Engineer: A tyrosine on one of the target's strands meets both the side chains and the backbone of our minibinder. The target is a bacterial GIY-YIG domain-containing protein, or possibly one domain of it.

Target sequence: MFYTYVLLCDNGAYYKGFTNNLERHYQQHLNGNGAKYTAKHKPIKITYYETFKTEQEAVAREKYFKSGAGREWLKTQIDLLPCLPSGRSDRTA

Starting binder: QPPPEEPLRVRPLSRDENIVRVRMYRRGEGFRLEAVLRDGRIKGHLSDRLPESRTFVVFGVRFELLN

Backbone model:
């Protein structure tokens, strides 16, 4: 089971990634051990995820989420998120 | 450690042709809402607060929180 996920970070940006264990990898991000970006801009919460049977599918979905079209699509799925103080815009990490 | 989760009862008030089932869980002070898609994928939304109203929108679908 693989996950493609989205984190809201404390600078108002959305970090996109994939993993085979969502909760463990999220804890790594919280501890500053998940990625360079989230060590610098701490995650506030997981906002969205999707599951896949294969790593290849999750990686392809992550690439889509990092694209302009994917970012616009995610806005239709994450309905309850306010703009954060860091300029009130959606950002891609 | 992930926060403990307890099931919440929810029903859709509008339709999305790709969603075949929805599950909702209280998670800490918020919730997780999970949709099973027609192609067998699952997508999830997490919030740190419960909805402010009995009716709310997630995934572009309107839901009613039941007792």
């Amino acid at each position: 089971m693989f996950y493609t996920y989205v984190l809201l970070c404390d600078n108002g940006a959305y970090y996109k990634g994939f993993t085979n264990n969502l909760e463990r990898h999220y804890q790594q991000h919280l501890n500053g051990n998940g990625a360079k970006y989230t060590a610098k801009h701490k995650p506030i919460k997981i906002t969205y995820y999707e599951t896949f049977k294969t790593e290849q599918e999750a990686v392809a979905r992550e690439k889509y989420f990092k694209s302009g079209a994917g970012r616009e699509w995610l806005k239709t799925q994450i309905d309850l998120l306010p703009c954060l103080p860091s300029g009130r815009s959606d950002r891609t990490a | 450690q992930p926060p403990p989760e307890e099931p919440l009862r929810v029903r859709p008030l509008s339709r999305d042709e790709n969603i075949v089932r929805v599950r909702m869980y209280r998670r800490g002070e918020g919730f997780r809402l999970e949709a099973v898609l027609r192609d067998g994928r699952i997508k999830g939304h997490l919030s740190d607060r419960l909805p402010e109203s009995r009716t709310f929108v997630v995934f572009g679908v309107r839901f009613e929180l039941l007792n």

How does the binder sit?

Analyst: Its fourth strand pairs with the target strand carrying that tyrosine, Tyr49, which also hydrogen-bonds to binder Arg32 and Glu34. Salt bridges flank the pairing. Every structure and binding effect here is computed, with nothing measured in a laboratory.

Engineer: Each round modifies the incumbent, the best design so far. Take lysine 43 to asparagine, on the binder's fourth strand. The lysine lies against target Tyr48 and Glu50 and hydrogen-bonds to Gln77.

Analyst: That scores below the incumbent. Only the Glu50 contact remains, probably because asparagine lacks the reach, and it also gives up a positive charge beside that acid.

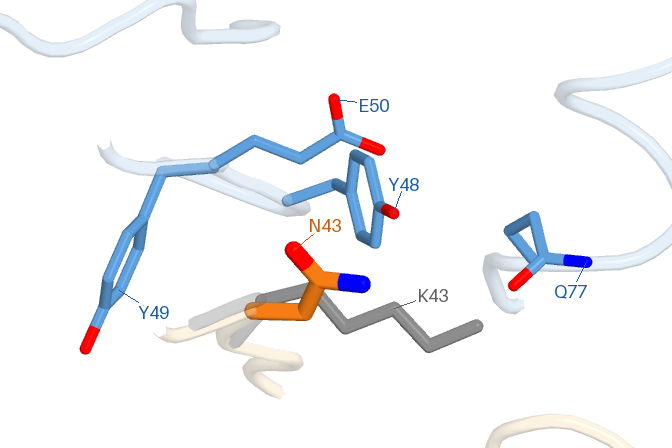
Binder lysine 43 to asparagine near target Tyr48, Glu50 and Gln77, with the old side chain gray, the new one orange and target residues blue. The close-ups each come from a single predicted structure, whose polar contacts are dashed; some don't hold up in repeat predictions, and the text doesn't count them.

Engineer: What about leucine 46 to phenylalanine, further along that strand? Leucine touches target Ile46 and Tyr49, and its backbone bonds to Thr47.

Analyst: It is predicted to diminish binding. The ring still meets Ile46 and Tyr49, but the backbone hydrogen bond disappears. The extra bulk may pry the strands apart.

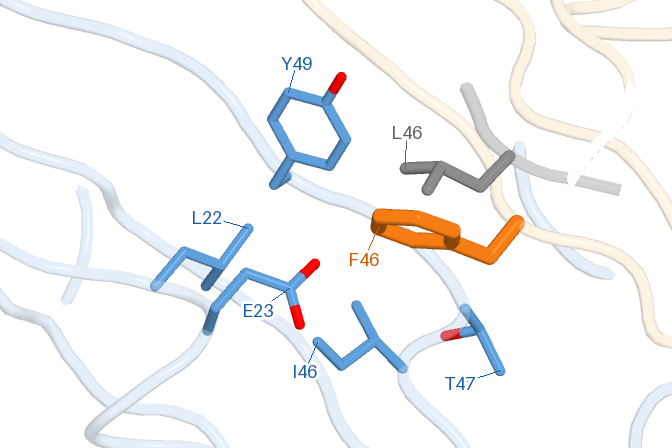
Binder leucine 46 to phenylalanine beside target Ile46, Thr47 and Tyr49.

Engineer: Now glycine 44 to leucine with phenylalanine 59 to histidine. The glycine pairs with the backbone of target Tyr49, while the phenylalanine, in a loop, rests against Tyr48 and Gln77.

Analyst: The pair scores far below the incumbent, and no reliable bound arrangement emerges. Leucine may crowd the paired strands, though the histidine could also be responsible.

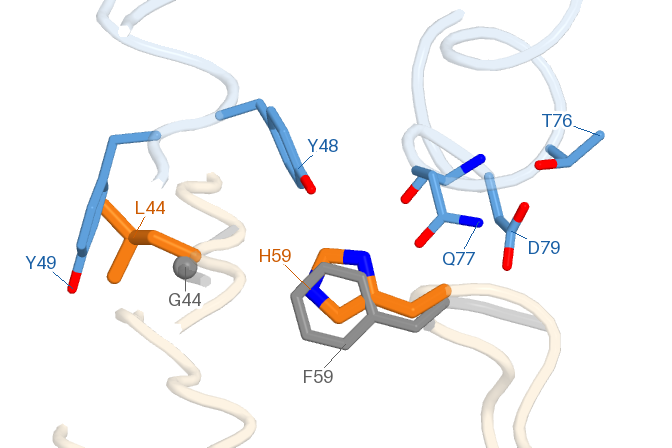
Binder glycine 44 to leucine and phenylalanine 59 to histidine, overlaid on the earlier pose near target Tyr48, Tyr49 and Gln77.

Engineer: And glycine 44 to phenylalanine with valine 58 to glutamate? The glycine has that same Tyr49 bond, and the valine, on the fifth strand, grazes target Leu80.

Analyst: Predicted binding drops sharply, and the binder's placement is again uncertain. Both rounds put bulk at position 44, suggesting there is little room, but neither isolates that substitution.

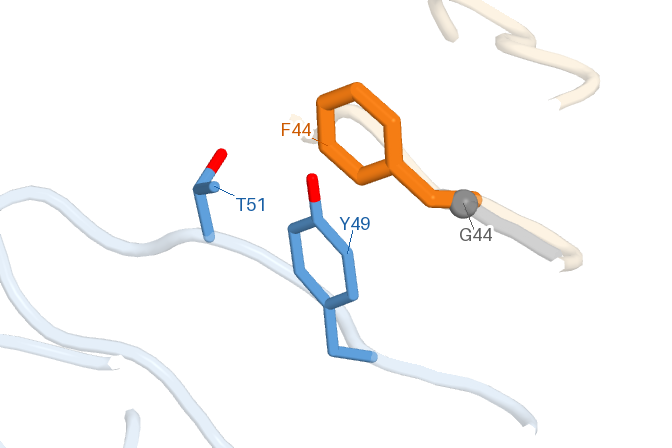
Binder glycine 44 to phenylalanine near target Tyr49 and Thr51.

Engineer: Consider lysine 43 to tyrosine with leucine 46 to arginine. The lysine reaches target Tyr48, Glu50 and Gln77, and the leucine meets Ile46, Thr47 and Tyr49.

Analyst: Together they are predicted to diminish binding greatly, leaving no trustworthy pose. Arginine brings charge to a hydrophobic patch, and tyrosine replaces a flexible cation with a rigid ring. Either could be the cause.

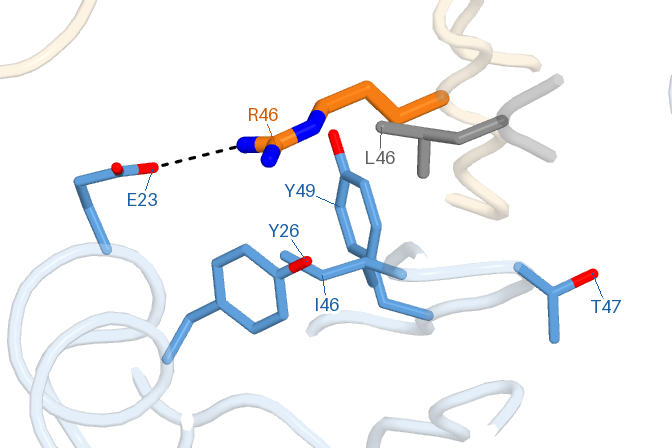
Binder leucine 46 to arginine near target Ile46, Thr47 and Tyr49.

Engineer: Near the binder's N-terminus, how does proline 2 to threonine fare? The proline leans on target Glu23, in a helix.

Analyst: It scores level with the incumbent and is not kept. Threonine holds the same contact, and binder His45 and Ser47 gain hydrogen bonds to target Asp79 without evident benefit. The tail seems undemanding.

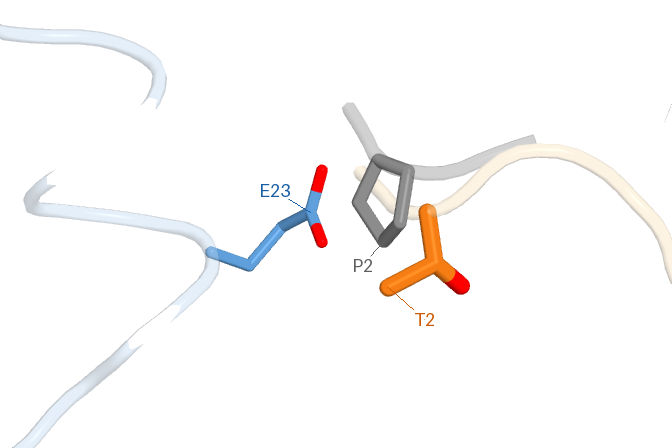
Binder proline 2 to threonine beside target Glu23.

Engineer: Back on the fourth strand, take histidine 45 to phenylalanine. Histidine contacts Ile78 in a target loop.

Analyst: This is predicted to boost binding and becomes the incumbent. Phenylalanine spans Ile78, Asp79 and Leu80. Binder Phe56 now meets target Leu80 too, and binder Val57 touches Leu81 and pairs with its backbone. The nonpolar ring probably helps this leucine-rich loop settle against the fifth strand.

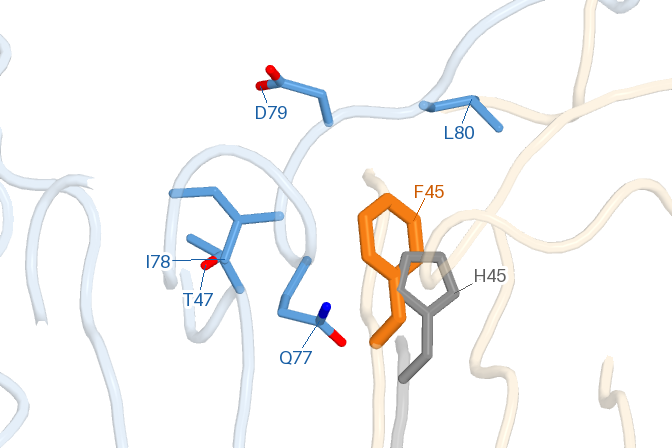
Binder histidine 45 to phenylalanine beside target Ile78, Asp79 and Leu80.

Engineer: What of isoleucine 42 to asparagine, on the same strand? Isoleucine lies against target Thr51 and hydrogen-bonds to it through the backbone.

Analyst: Predicted binding is about unchanged, so isoleucine stays. Asparagine preserves those contacts, plausibly because backbone bonds depend little on this side chain. Elsewhere, binder Lys43 and Phe59 release target Gln77, and binder Val57 loses its packing against Leu81, at no apparent net cost.

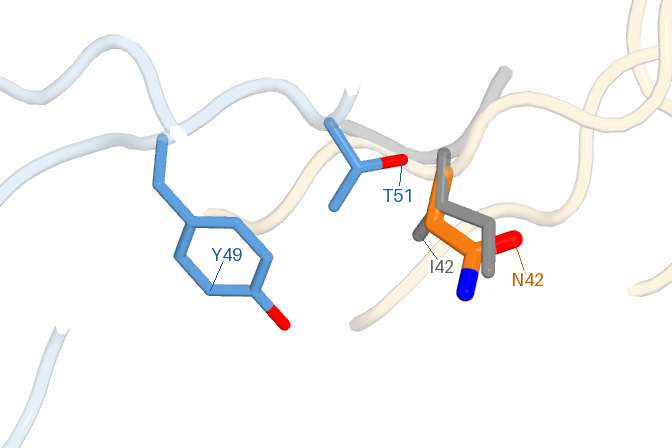
Binder isoleucine 42 to asparagine near target Tyr49 and Thr51.

Engineer: Then arginine 49 to methionine, in a binder loop that only brushes target Leu80?

Analyst: The two designs score alike, and the incumbent stands. Methionine also just skims Leu80, probably too lightly for a greasier side chain to matter.

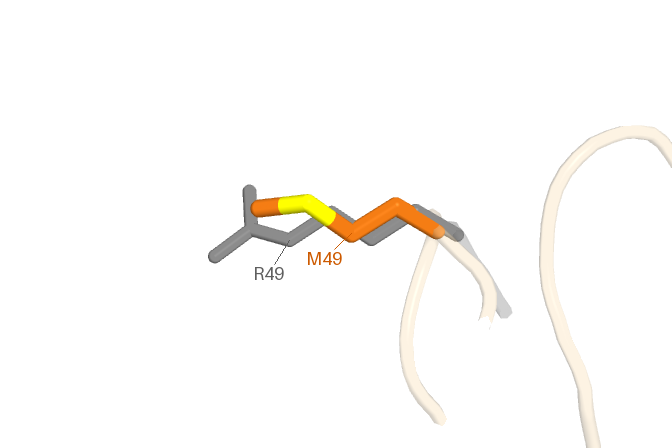
Binder arginine 49 to methionine, with no target residue close enough to draw.

Engineer: On the fifth strand we have threonine 55 to arginine. Threonine makes glancing contact with target Pro82 and Cys83.

Analyst: Arginine scores above the incumbent and is carried forward. It rests against Cys83, with no salt bridge appearing, so its length may be what helps.

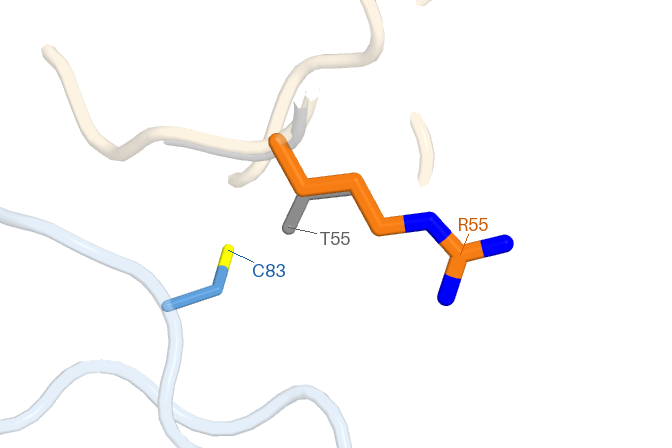
Binder threonine 55 to arginine beside target Cys83.

Engineer: How about proline 51 to valine? This binder loop residue sits against target Leu80.

Analyst: The prediction is diminished binding. Valine still touches Leu80, so the contacts don't explain it. Proline's rigidity may help shape the loop.

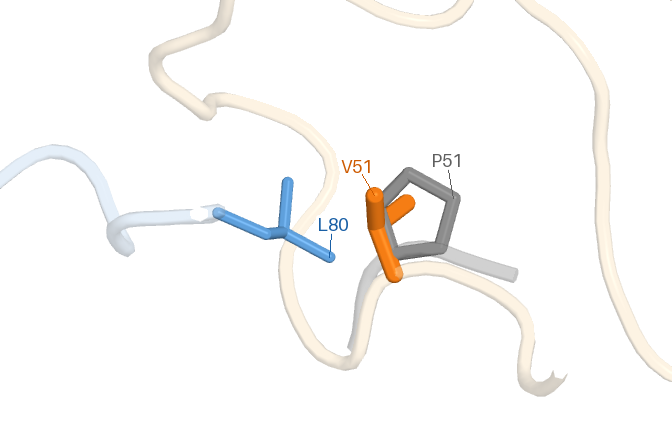
Binder proline 51 to valine beside target Leu80.

Engineer: And arginine 49 to histidine, where the binder's arginine grazes target Leu80?

Analyst: It scores neither above nor below the incumbent, which stays. Histidine's contact is equally faint. Along with the methionine result, that suggests a tolerant peripheral position.

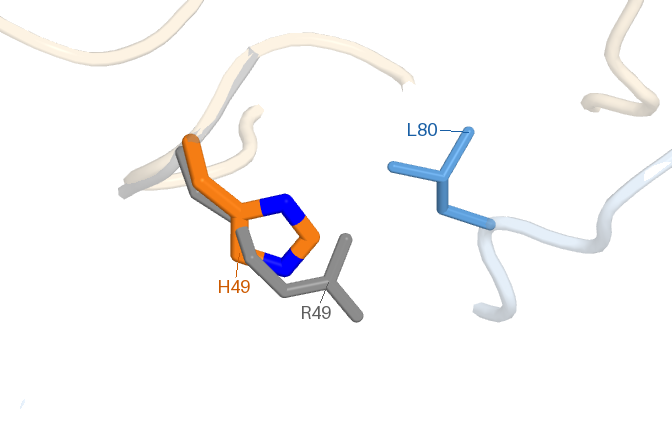
Binder arginine 49 to histidine near target Leu80.

Engineer: Suppose isoleucine 42 to asparagine comes with phenylalanine 59 to tryptophan. The isoleucine bonds to and touches target Thr51, and the phenylalanine meets Tyr48 and Gln77.

Analyst: The combination is predicted to boost binding, and both join the incumbent. Asparagine retains the Thr51 contacts, tryptophan touches Gln77 but not Tyr48, and binder Lys43 loses its Gln77 hydrogen bond. Asparagine alone was neutral in an earlier background, so tryptophan is the likelier contributor, though the contacts don't show why.

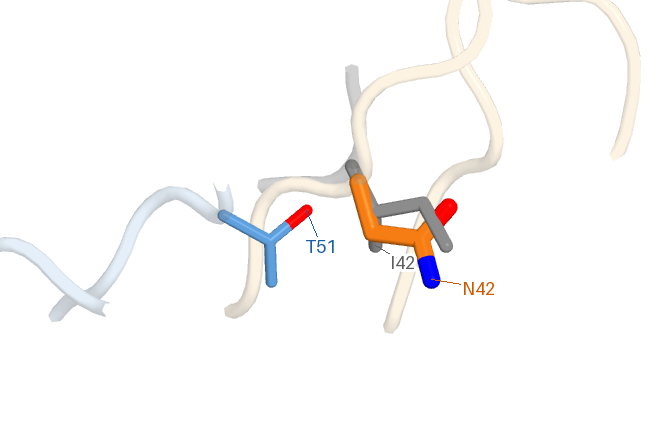
Binder isoleucine 42 to asparagine beside target Thr51.

Engineer: What happens with arginine 27 to methionine? From a binder loop, the arginine forms a salt bridge with target Glu23.

Analyst: Methionine scores below the incumbent. It makes no lasting contact with the target, and losing the charge pair is the likely reason.

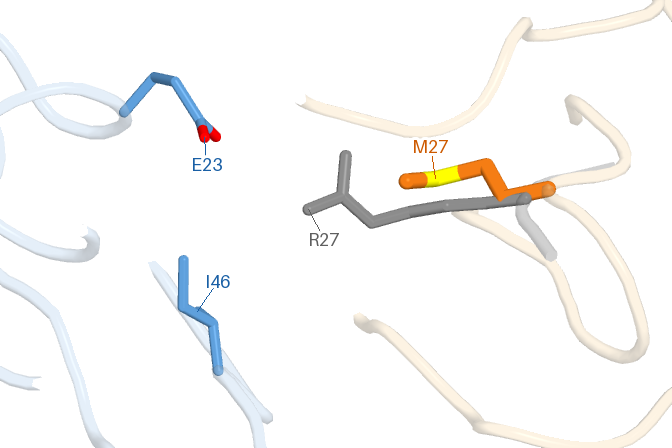
Binder arginine 27 to methionine near target Glu23 and Ile46.

Engineer: Take phenylalanine 31 to methionine with valine 57 to isoleucine. The phenylalanine, on the third strand, touches target Leu80. The valine lies against Leu81 and pairs with its backbone.

Analyst: Predicted binding holds roughly steady, and neither is kept. Methionine loses Leu80, isoleucine adds Cys83 and Ser89 to valine's contacts, and binder Val58 picks up Leu80. Gains and losses may cancel, or both may be minor.

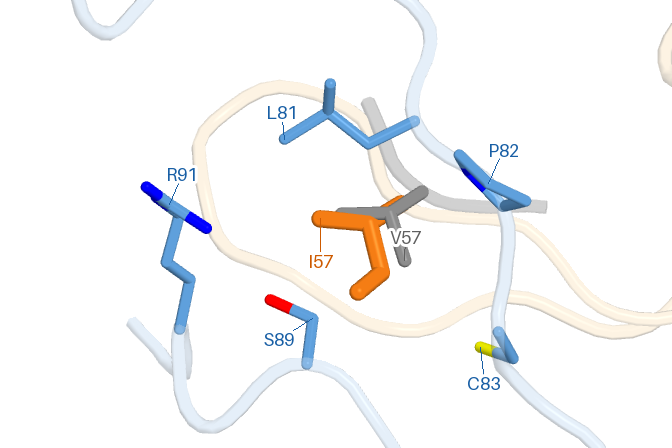
Binder valine 57 to isoleucine near target Leu81, Cys83 and Ser89.

Engineer: What about arginine 27 to glutamate with leucine 46 to serine? The arginine pairs with target Glu23, while the leucine covers Ile46 and Tyr49 and bonds to the Thr47 backbone.

Analyst: That variant scores far below the incumbent. Glutamate loses the salt bridge and may repel Glu23. Serine keeps the backbone bond but not the hydrophobic contacts, and binder Arg32 loses its hydrogen bond to Tyr49. New contacts from binder Lys43 to Glu50 and Trp59 to Tyr48 don't compensate. Both substitutions plausibly hurt, but their shares are unknown.

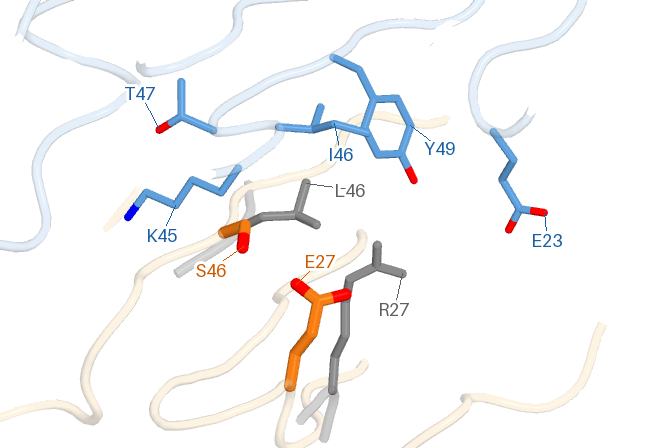
Binder leucine 46 to serine and arginine 27 to glutamate near target Glu23, Ile46 and Tyr49.

Engineer: And phenylalanine 31 to isoleucine, where the binder's ring touches target Leu80?

Analyst: It scores on a par with the incumbent, so phenylalanine stays. Isoleucine has no persistent target contact, but binder Pro51 and Val58 now meet Leu80, and binder Arg49 hydrogen-bonds to its backbone. These residues may make up for the missing ring.

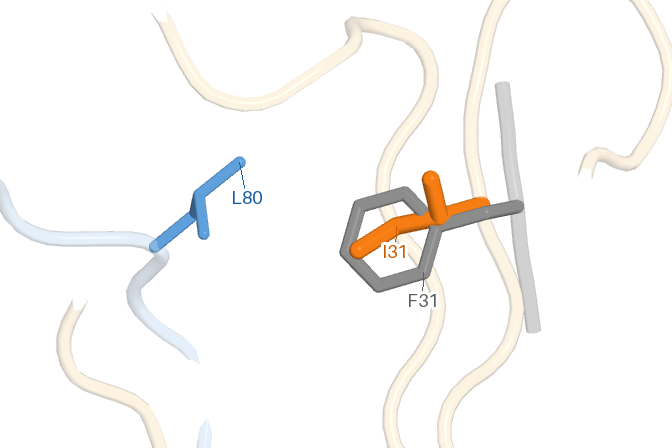
Binder phenylalanine 31 to isoleucine near target Leu80.

Engineer: Which design is best overall?

Analyst: The one combining histidine 45 to phenylalanine, threonine 55 to arginine, isoleucine 42 to asparagine and phenylalanine 59 to tryptophan. It scores far above the starting binder, and its interface is predicted with confidence.

Final binder: QPPPEEPLRVRPLSRDENIVRVRMYRRGEGFRLEAVLRDGRNKGFLSDRLPESRRFVVWGVRFELLN

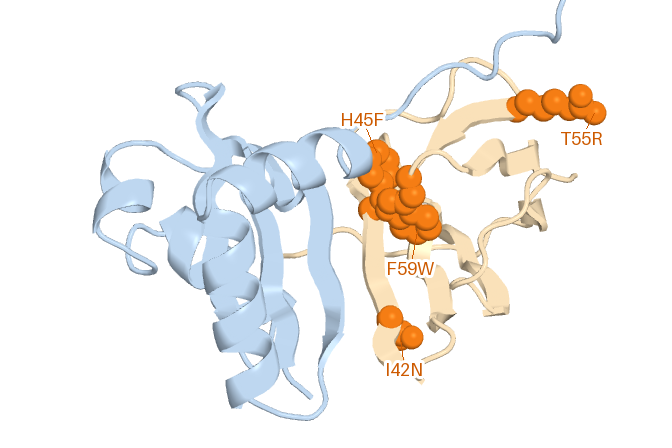
The final complex, with the target pale blue, the binder pale orange and side chains that differ from the start as orange spheres.

Engineer: So what does this target want from a binder?

Analyst: The predictions favor a strand whose positions 42, 44 and 46 pair with target Thr51, Tyr49 and Thr47. Position 42 accepts isoleucine or asparagine, 44 appears best left as glycine, and 46 suits a medium hydrophobic side chain such as leucine. Lysine's reach is preferred at 43, as is a positive charge at 27, facing target Glu23. Binder Arg32 and Glu34 bond to Tyr49, and binder Arg41 and Asp48 pair with target Glu50 and Lys45, though no round varies them.

Along the target's Gln77 to Cys83 stretch, the predictions favor phenylalanine at binder position 45, proline at 51, a long arginine at 55, backbone pairing at 57 and probably tryptophan at 59. Positions 2, 31 and 49 tolerate the substitutions tried. Avoid shortening Lys43, removing the positive charge at 27 or putting a ring at 46. On evidence from paired substitutions only, also avoid bulk at 44 and polar or charged side chains at 46.